# Mutations at the interface of a minibinder with deazaflavin-dependent nitroreductase

The starting design was a 64-residue, three-helix minibinder modelled against deazaflavin-dependent nitroreductase from Mycobacteriaceae.

Target sequence: MAYLKPPWFTRRIFNRVAMRFGMGQTLTVTRRQSGRVQQIPVVVPEVDGVRYLVSTRGESDWVKNVRARPRVTVGTTAYVAVEIPVEQRAPVLAAYRPLAGKVADSYWRRLPDDADHPVFALTPAP

Starting design: SEEELERALKEFLQYLVEGEVDLNDEDMSEEEQERQFQKLAEAFAKIAGMSVEEAIKILKSLLN

Backbone model:
């Protein structure tokens, strides 16, 4: 029997820091091949009342998973993620970058094209 | 100082986000948990400009 070992250090530390700054949430997605969950930390920009997911690093596993299985959870709230066309990304990316800090700036230097930064609008799940 | 700690904690949050750090608790042994915690402490120490020992103390205090 596998012993119960929560990686609670990482998740608990993340949750404590996220709560302190009022930023950061857990994104839960379904892995496209296995159907198992993937949970990662995200910061969620809001533009005109709409919340978004942004990928700084390009086509990460979570991006591929969301494209295949767009029903996601942010925190405890369920959404359907709808990918935004490149020409509509700029205002979301402008809102995202200050939240993401210096690490994101280095990625933008290497990937300056908005096409390399997938963006999803979070619409309420039915 | 508290200002420096606040900056370091916020940068650490951003590090976790941009690193896409795995939050899942899949079947990790106590030894793997310790290695992962050590990795987190080393990253925070670098961000904060402090020793790994002091970073460990701070991260453990967040778990209270």
């Amino acid at each position: 029997m596998a012993y119960l070992k929560p990686p609670w250090f990482t998740r608990r530390i993340f949750n404590r820091v996220a709560m302190r700054f009022g930023m950061g949430q857990t994104l839960t997605v379904t892995r496209r091949q296995s159907g198992r969950v993937q949970q990662i930390p995200v910061v969620v920009p809001e533009v005109d009342g709409v919340r978004y997911l942004v990928s700084t690093r390009g086509e990460s596993d979570w991006v591929k998973n969301v494209r295949a299985r767009p029903r996601v959870t942010v925190g405890t709230t369920a959404y359907v993620a709808v990918e935004i066309p490149v020409e509509q990304r700029a205002p979301v990316l402008a809102a995202y970058r200050p939240l993401a800090g210096k690490v994101a700036d280095s990625y933008w230097r290497r990937l300056p094209d908005d096409a390399d930064h997938p963006v999803f609008a979070l619409t309420p799940a039915p | 100082s508290e200002e420096e700690l606040e900056r370091a904690l916020k940068e650490f949050l951003q590090y976790l986000v941009e690193g896409e750090v795995d939050l899942n608790d899949e079947d990790m042994s106590e030894e793997e948990q310790e290695r992962q915690f050590q990795k987190l402490a080393e990253a925070f120490a670098k961000i904060a400009g402090m020793s790994v020992e002091e970073a460990i103390k701070i991260l453990k205090s967040l778990l209270n």

The binder's first helix laid Leu9, Leu13 and Leu16 along a hydrophobic target surface that included Phe14, Val17 and Phe21. The following loop placed Glu20 against target Arg57, Ser60 and Trp62, and Leu23 between a helix and strands of the target. The second and third helices covered target Phe9, Thr10 and Ile13.

Each candidate was made by mutating the running best, initially this design. All structures and binding outcomes were computational estimates, and none was measured.

## Leucine 9 to arginine, lysine 10 to phenylalanine, leucine 62 to tyrosine

Against the running best, these mutations likely lost heavily on binding. No reliable pose emerged. Binder Leu9 had rested against target Val17, Arg20 and Phe21, so arginine may have brought positive charge into a greasy site beside another arginine, although it was not tested alone.

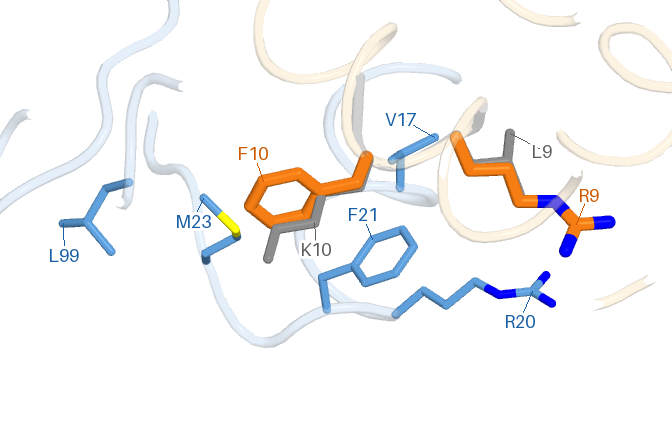
Leucine 9 to arginine and lysine 10 to phenylalanine, overlaid on the earlier pose near target Arg20 and Phe21, with old side chains gray, new ones orange and target residues blue. Dashes in these pictures mark polar contacts in a single prediction; the description keeps to bonds found in a majority of the models.

## Valine 17 to leucine, glutamate 18 to lysine, glutamate 20 to lysine

With these mutations, predicted binding came out far weaker than for the running best. Leucine kept valine's contacts, but binder position 18 lost hydrogen bonds to target Thr56 and Tyr96, and position 20 those to Ser60 and Trp62. Two charge reversals near target Arg57 were plausibly repulsive.

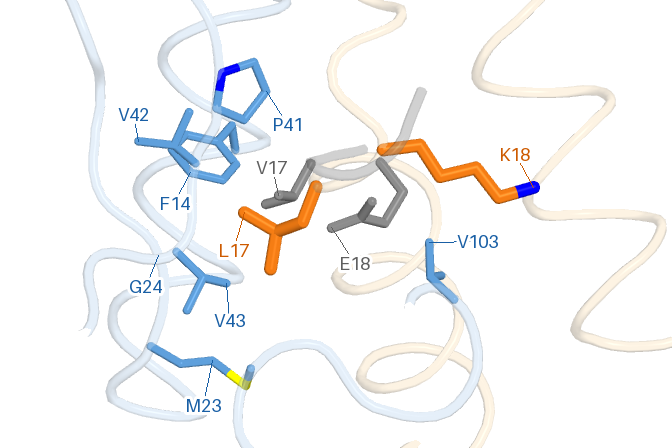
Valine 17 to leucine and glutamate 18 to lysine, near target Phe14, Pro41 and Val103.

## Glutamate 26 to methionine, glutamate 30 to aspartate

The binding outlook for this pair was likely neutral, and it was not kept. Neither glutamate had touched the target consistently; methionine only grazed target Arg11, and aspartate made no lasting contact.

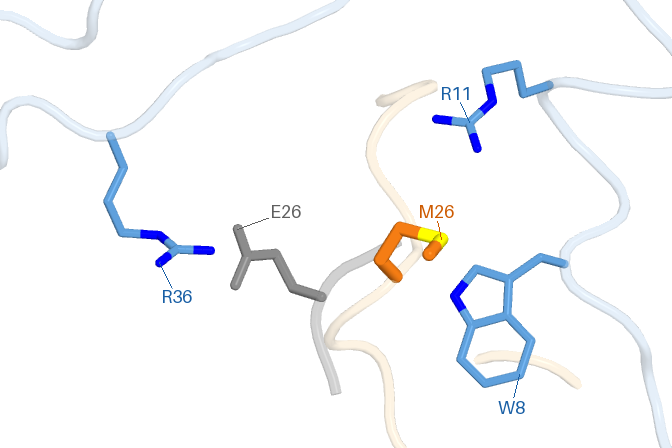
Glutamate 26 to methionine, near target Trp8, Arg11 and Arg36.

## Aspartate 22 to proline

The proline candidate was predicted to bind more tightly than the running best and replaced it. Both residues merely brushed target Gln39, with proline also grazing Thr10, so contacts explained little. Proline restricts the backbone and may have steadied the loop presenting binder Leu23.

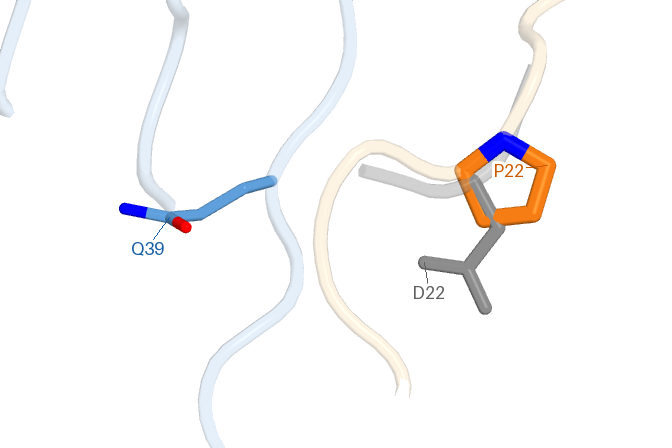
Aspartate 22 to proline, beside target Gln39.

## Glutamate 20 to phenylalanine, valine 21 to phenylalanine, proline 22 to aspartate

Against the running best, this combination likely lost by a wide margin. Binder Phe21 settled against target Phe14 and Pro41, and Asp22 paired with target Arg31. However, position 20 lost its hydrogen bonds, the pose shifted, and binder Leu23 left target Thr10, Phe14 and Thr26, perhaps displaced by the ring at 21.

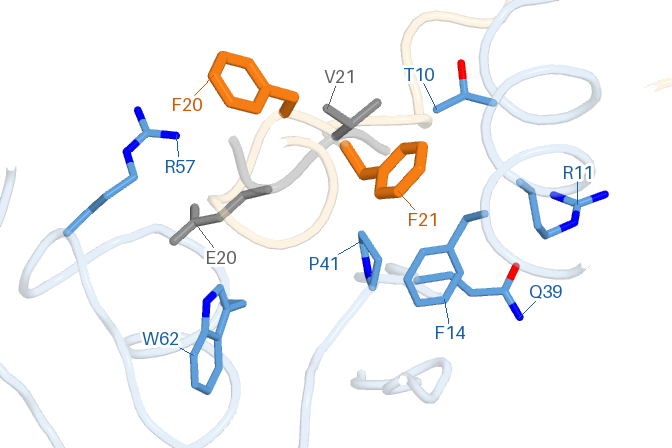
Glutamate 20 and valine 21 to phenylalanine, near target Phe14, Arg57 and Trp62.

## Glutamate 11 to alanine, asparagine 24 to leucine, methionine 28 to glycine

With these mutations, computed binding came out far weaker, without a dependable pose. Binder Glu11 and Met28 had made little or no contact, whereas Asn24 had hydrogen-bonded to the target backbone at Val37 and Gln39. Leucine's side chain cannot do so, making it a plausible cause.

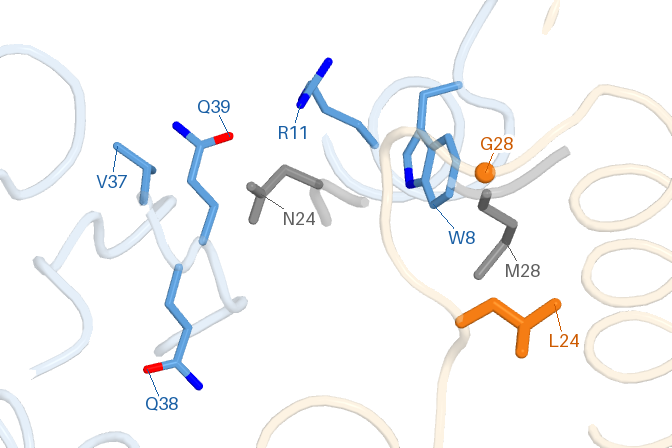
Asparagine 24 to leucine and methionine 28 to glycine, overlaid on the earlier pose near target Val37 and Gln39.

## Leucine 13 to isoleucine, leucine 23 to tyrosine, leucine 63 to glutamine

The predicted binding outlook here was strongly negative, and the candidate could not be placed reliably. The three leucines had occupied different sites, near target Ala18, Pro41 and Phe9 respectively. Altered branching, bulk or polarity could each have disrupted that packing.

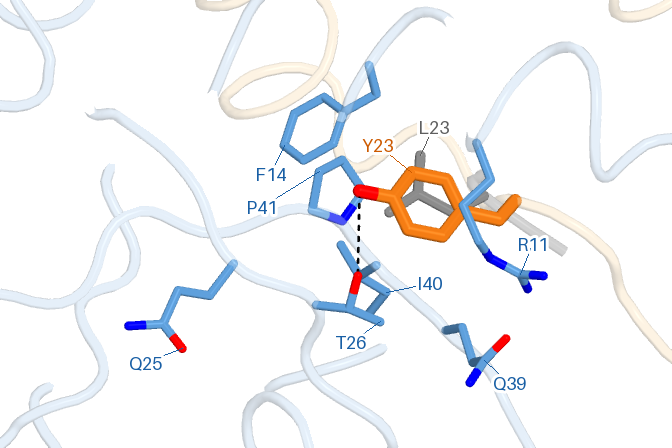
Leucine 23 to tyrosine, near target Phe14, Thr26 and Pro41.

## Glutamate 20 to tyrosine

The tyrosine candidate was predicted to bind far more weakly than the running best. Its ring still lay against target Arg57 and Trp62, but a hydrogen bond to target Gln38 replaced those to Ser60 and Trp62. This isolated mutation suggested that packing could not substitute for a carboxylate accepting hydrogen bonds beside a positive charge.

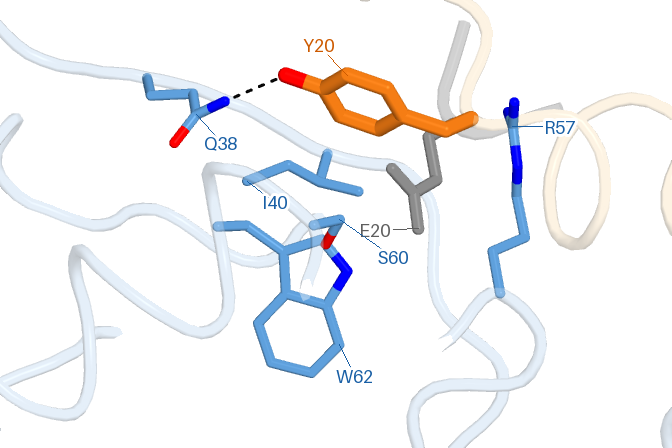
Glutamate 20 to tyrosine, near target Gln38, Arg57, Ser60 and Trp62.

## Asparagine 24 to lysine, glutamine 33 to valine

Against the running best, this pair likely lost on binding. Valine gained packing against target Pro6 and Phe9, but lysine gave up asparagine's hydrogen bonds to the target strand. As with leucine at 24, the missing amide offered an explanation.

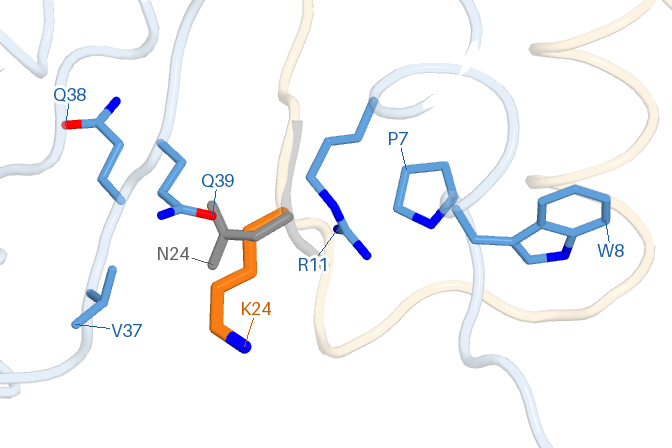
Asparagine 24 to lysine, beside target Val37, Gln38 and Gln39.

## Leucine 16 to methionine, glutamate 18 to alanine, aspartate 25 to leucine

With these mutations, predicted binding came out stronger, and all three were carried forward. Methionine stayed on target Phe14. Alanine surrendered hydrogen bonds to target Thr56 and Tyr96 but packed against Thr56, Val103 and Tyr107. Binder position 25 moved from target Trp8 to Pro7 and Phe9, while binder Glu26 gained a salt bridge to target Arg11. Burying fewer charges may have helped, although no single mutation could be credited.

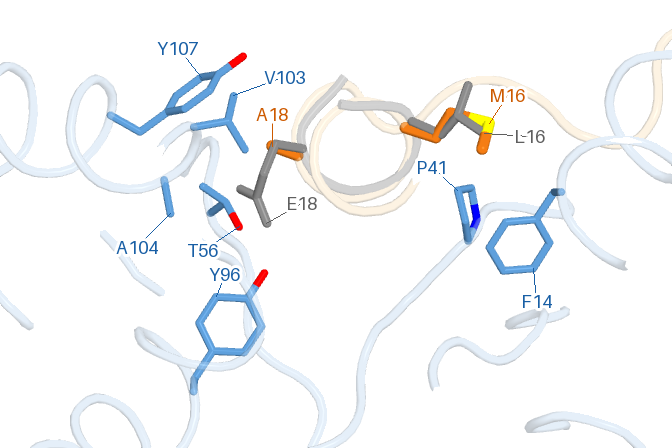
Leucine 16 to methionine and glutamate 18 to alanine, near target Phe14, Thr56 and Tyr107.

## Leucine 13 to alanine, leucine 23 to tyrosine, glutamine 33 to glutamate

The computed binding outlook for this set was strongly negative. Alanine no longer reached target Phe14 or Ala18, probably leaving a gap. Tyrosine kept leucine's packing partners and hydrogen-bonded to target Thr26, but the backbone bond to target Arg11 disappeared. Glutamate, like glutamine, lay against target Pro7.

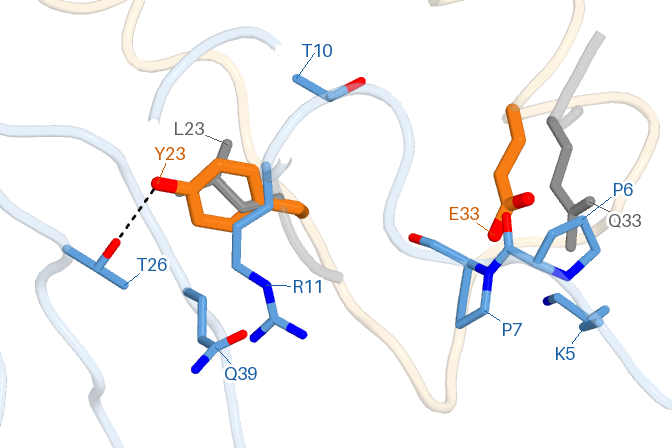
Leucine 23 to tyrosine and glutamine 33 to glutamate, near target Pro7, Arg11 and Thr26.

## Glutamine 33 to arginine

The arginine candidate and the running best were predicted to bind about equally, so glutamine stayed. Arginine added contact with target Lys5, while binder Glu26 lost its salt bridge to target Arg11; gains and losses may have cancelled.

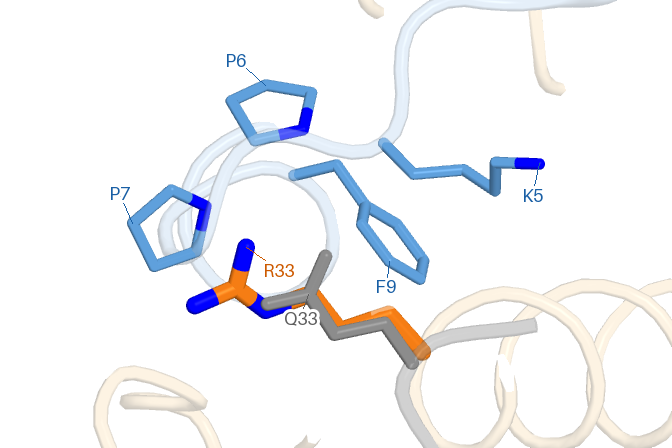
Glutamine 33 to arginine, near target Lys5 and Pro7.

## Isoleucine 58 to valine, lysine 60 to glutamate

Against the running best, this pair likely won on binding and was carried forward. Neither original residue had held a lasting target contact, nor did valine. Glutamate, however, formed a salt bridge with target Lys5 and packed against Phe9, while binder Phe37 and Ile56 engaged target Tyr3. Charge complementarity was the likelier explanation, though the mutations were not separated.

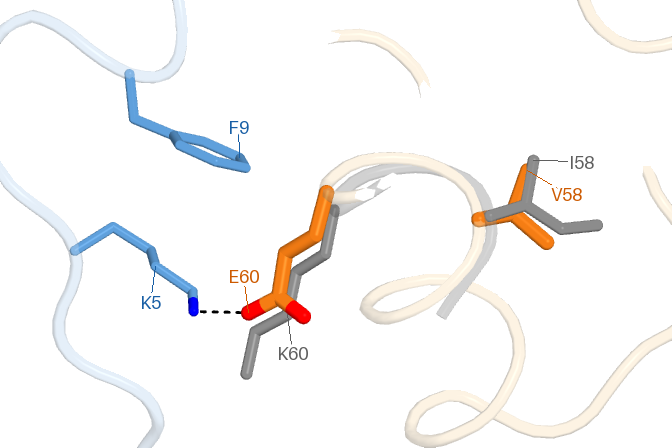
Isoleucine 58 to valine and lysine 60 to glutamate, with target Lys5 and Phe9.

## Glutamate 6 to asparagine, alanine 18 to glycine

With these mutations, modelled binding came out about equal to the running best, which was retained. Asparagine exchanged a salt bridge with target Arg20 for a hydrogen bond, and glycine only skimmed target Thr56, Val103 and Tyr107. Neither the original charge nor alanine's methyl group appeared essential.

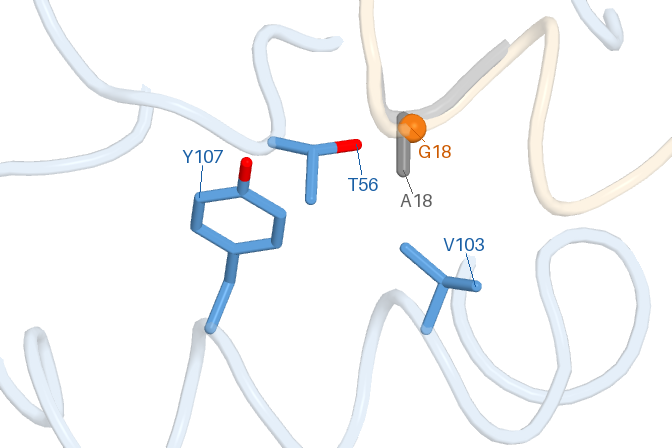
Alanine 18 to glycine, near target Thr56, Val103 and Tyr107.

## Proline 22 to aspartate, leucine 25 to glycine, glutamate 60 to lysine

The binding outlook for this combination was likely negative. Lysine broke the salt bridge to target Lys5, and glycine withdrew most packing from target Pro7. Contacts at binder position 22 were unchanged, although removing proline and adding glycine may have loosened the loop.

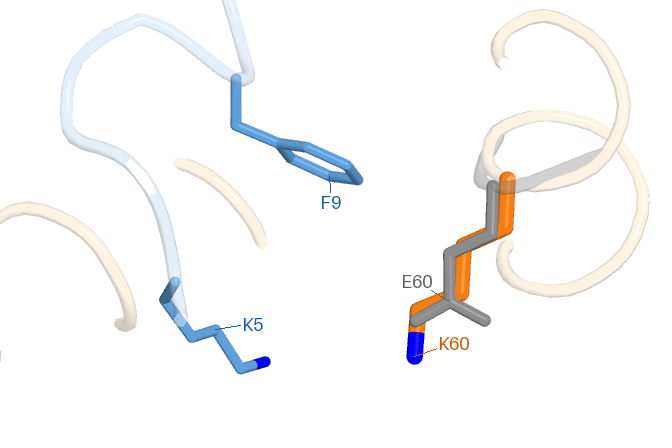
Glutamate 60 to lysine, near target Lys5 and Phe9.

## Leucine 13 to alanine, methionine 16 to leucine

This candidate was predicted to bind far more weakly than the running best. Leucine at 16 kept contact with target Phe14, whereas alanine lost target Phe14, Val17 and Ala18, retaining only Met23. Lost hydrophobic packing at 13 was the more plausible cause, consistent with the earlier alanine there.

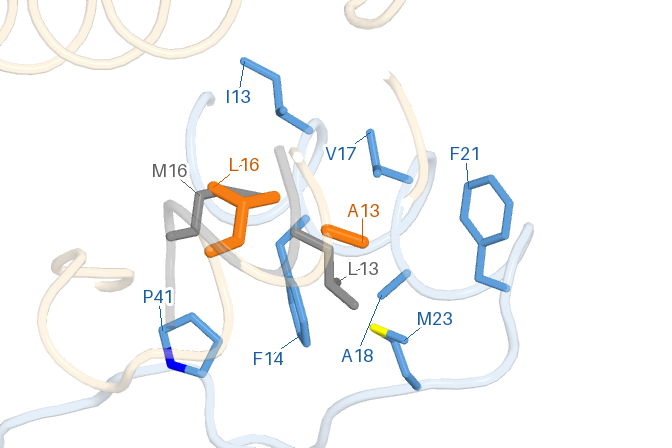
Leucine 13 to alanine and methionine 16 to leucine, near target Phe14, Val17 and Met23.

## Methionine 16 to leucine, alanine 18 to glutamate, asparagine 24 to serine

Against the running best, these mutations likely lost on binding. Leucine remained on target Phe14, and glutamate recovered its hydrogen bonds to target Thr56 and Tyr96. Serine, perhaps too short, lost asparagine's bonds to target Val37 and Gln39, although the two reversions may also have contributed.

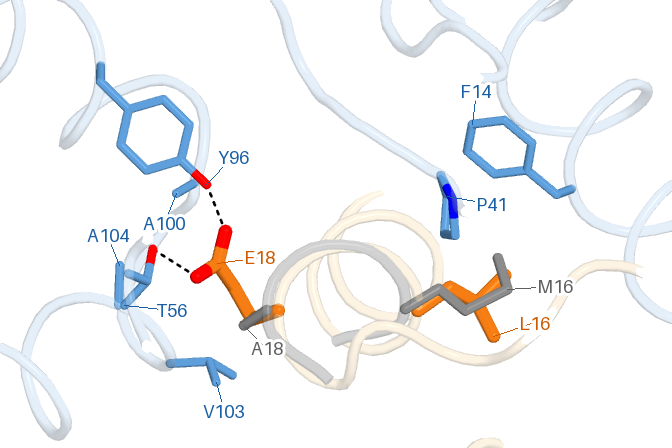
Methionine 16 to leucine and alanine 18 to glutamate, near target Phe14, Thr56 and Tyr96.

## Lysine 10 to alanine, leucine 40 to lysine

With this pair, expected binding came out weaker than for the running best. The positions kept their respective target partners, Phe21 and Thr10, so direct contacts did not explain the result. Elsewhere, binder Gln14 lost its hydrogen bond to the backbone of target Leu99.

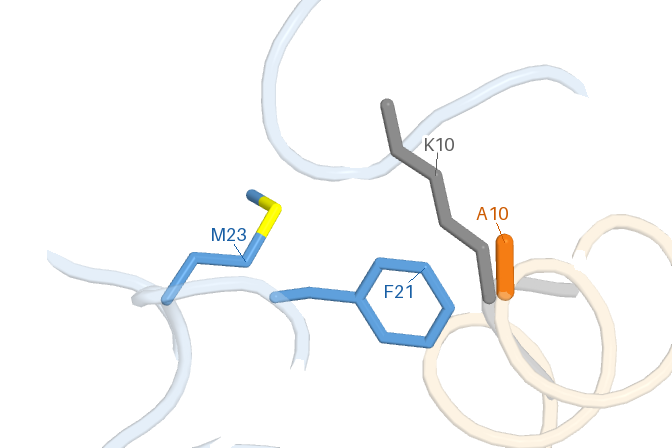
Lysine 10 to alanine, near target Phe21 and Met23.

## Leucine 62 to glycine

The glycine candidate was predicted to bind more weakly than the running best. Leucine had packed against target Ile13 while its backbone hydrogen-bonded to target Arg16; glycine only grazed target Arg20. Besides removing nonpolar surface, glycine may have frayed the end of the helix.

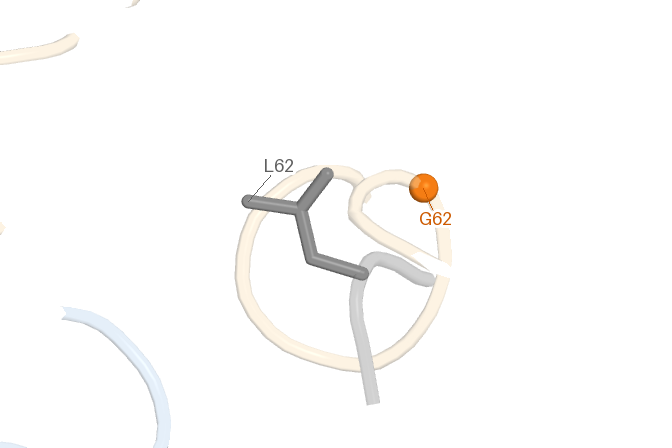
Leucine 62 to glycine, with the earlier binder overlaid on the new pose.

## The resulting design and the target's preferences

The best design overall carried leucine 16 to methionine, glutamate 18 to alanine, aspartate 22 to proline, aspartate 25 to leucine, isoleucine 58 to valine and lysine 60 to glutamate. Its interface was modelled confidently, and its predicted binding far exceeded that of the start.

Final design: SEEELERALKEFLQYMVAGEVPLNLEDMSEEEQERQFQKLAEAFAKIAGMSVEEAIKVLESLLN

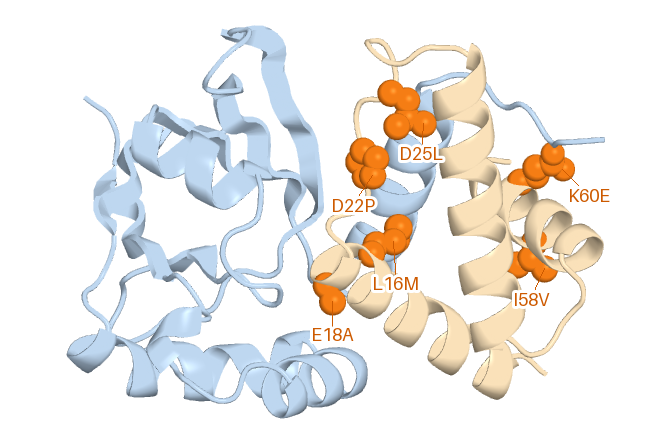
The final complex, with the target pale blue, the binder pale orange and mutated side chains as orange spheres.

The predictions favored a binder loop with glutamate at 20 facing target Arg57, Ser60 and Trp62, proline at 22, leucine at 23 between helix and strands, and asparagine at 24 bonding to the target backbone. They also favored leucines at binder positions 9, 13, 62 and 63 over the target's hydrophobic helix, a nonpolar residue at 25, and an acid at 60 opposite target Lys5. Of these preferences, only those at 20, 22 and 62 rested on single mutations; the others were inferred from combinations.

Binder position 18 accepted small neutral residues, and positions 6, 26, 30 and 33 tolerated some change. The predictions disfavored lysine or aromatic residues at 20, tyrosine at 23, loss of the amide at 24, and trimming the leucines at 13 or 62.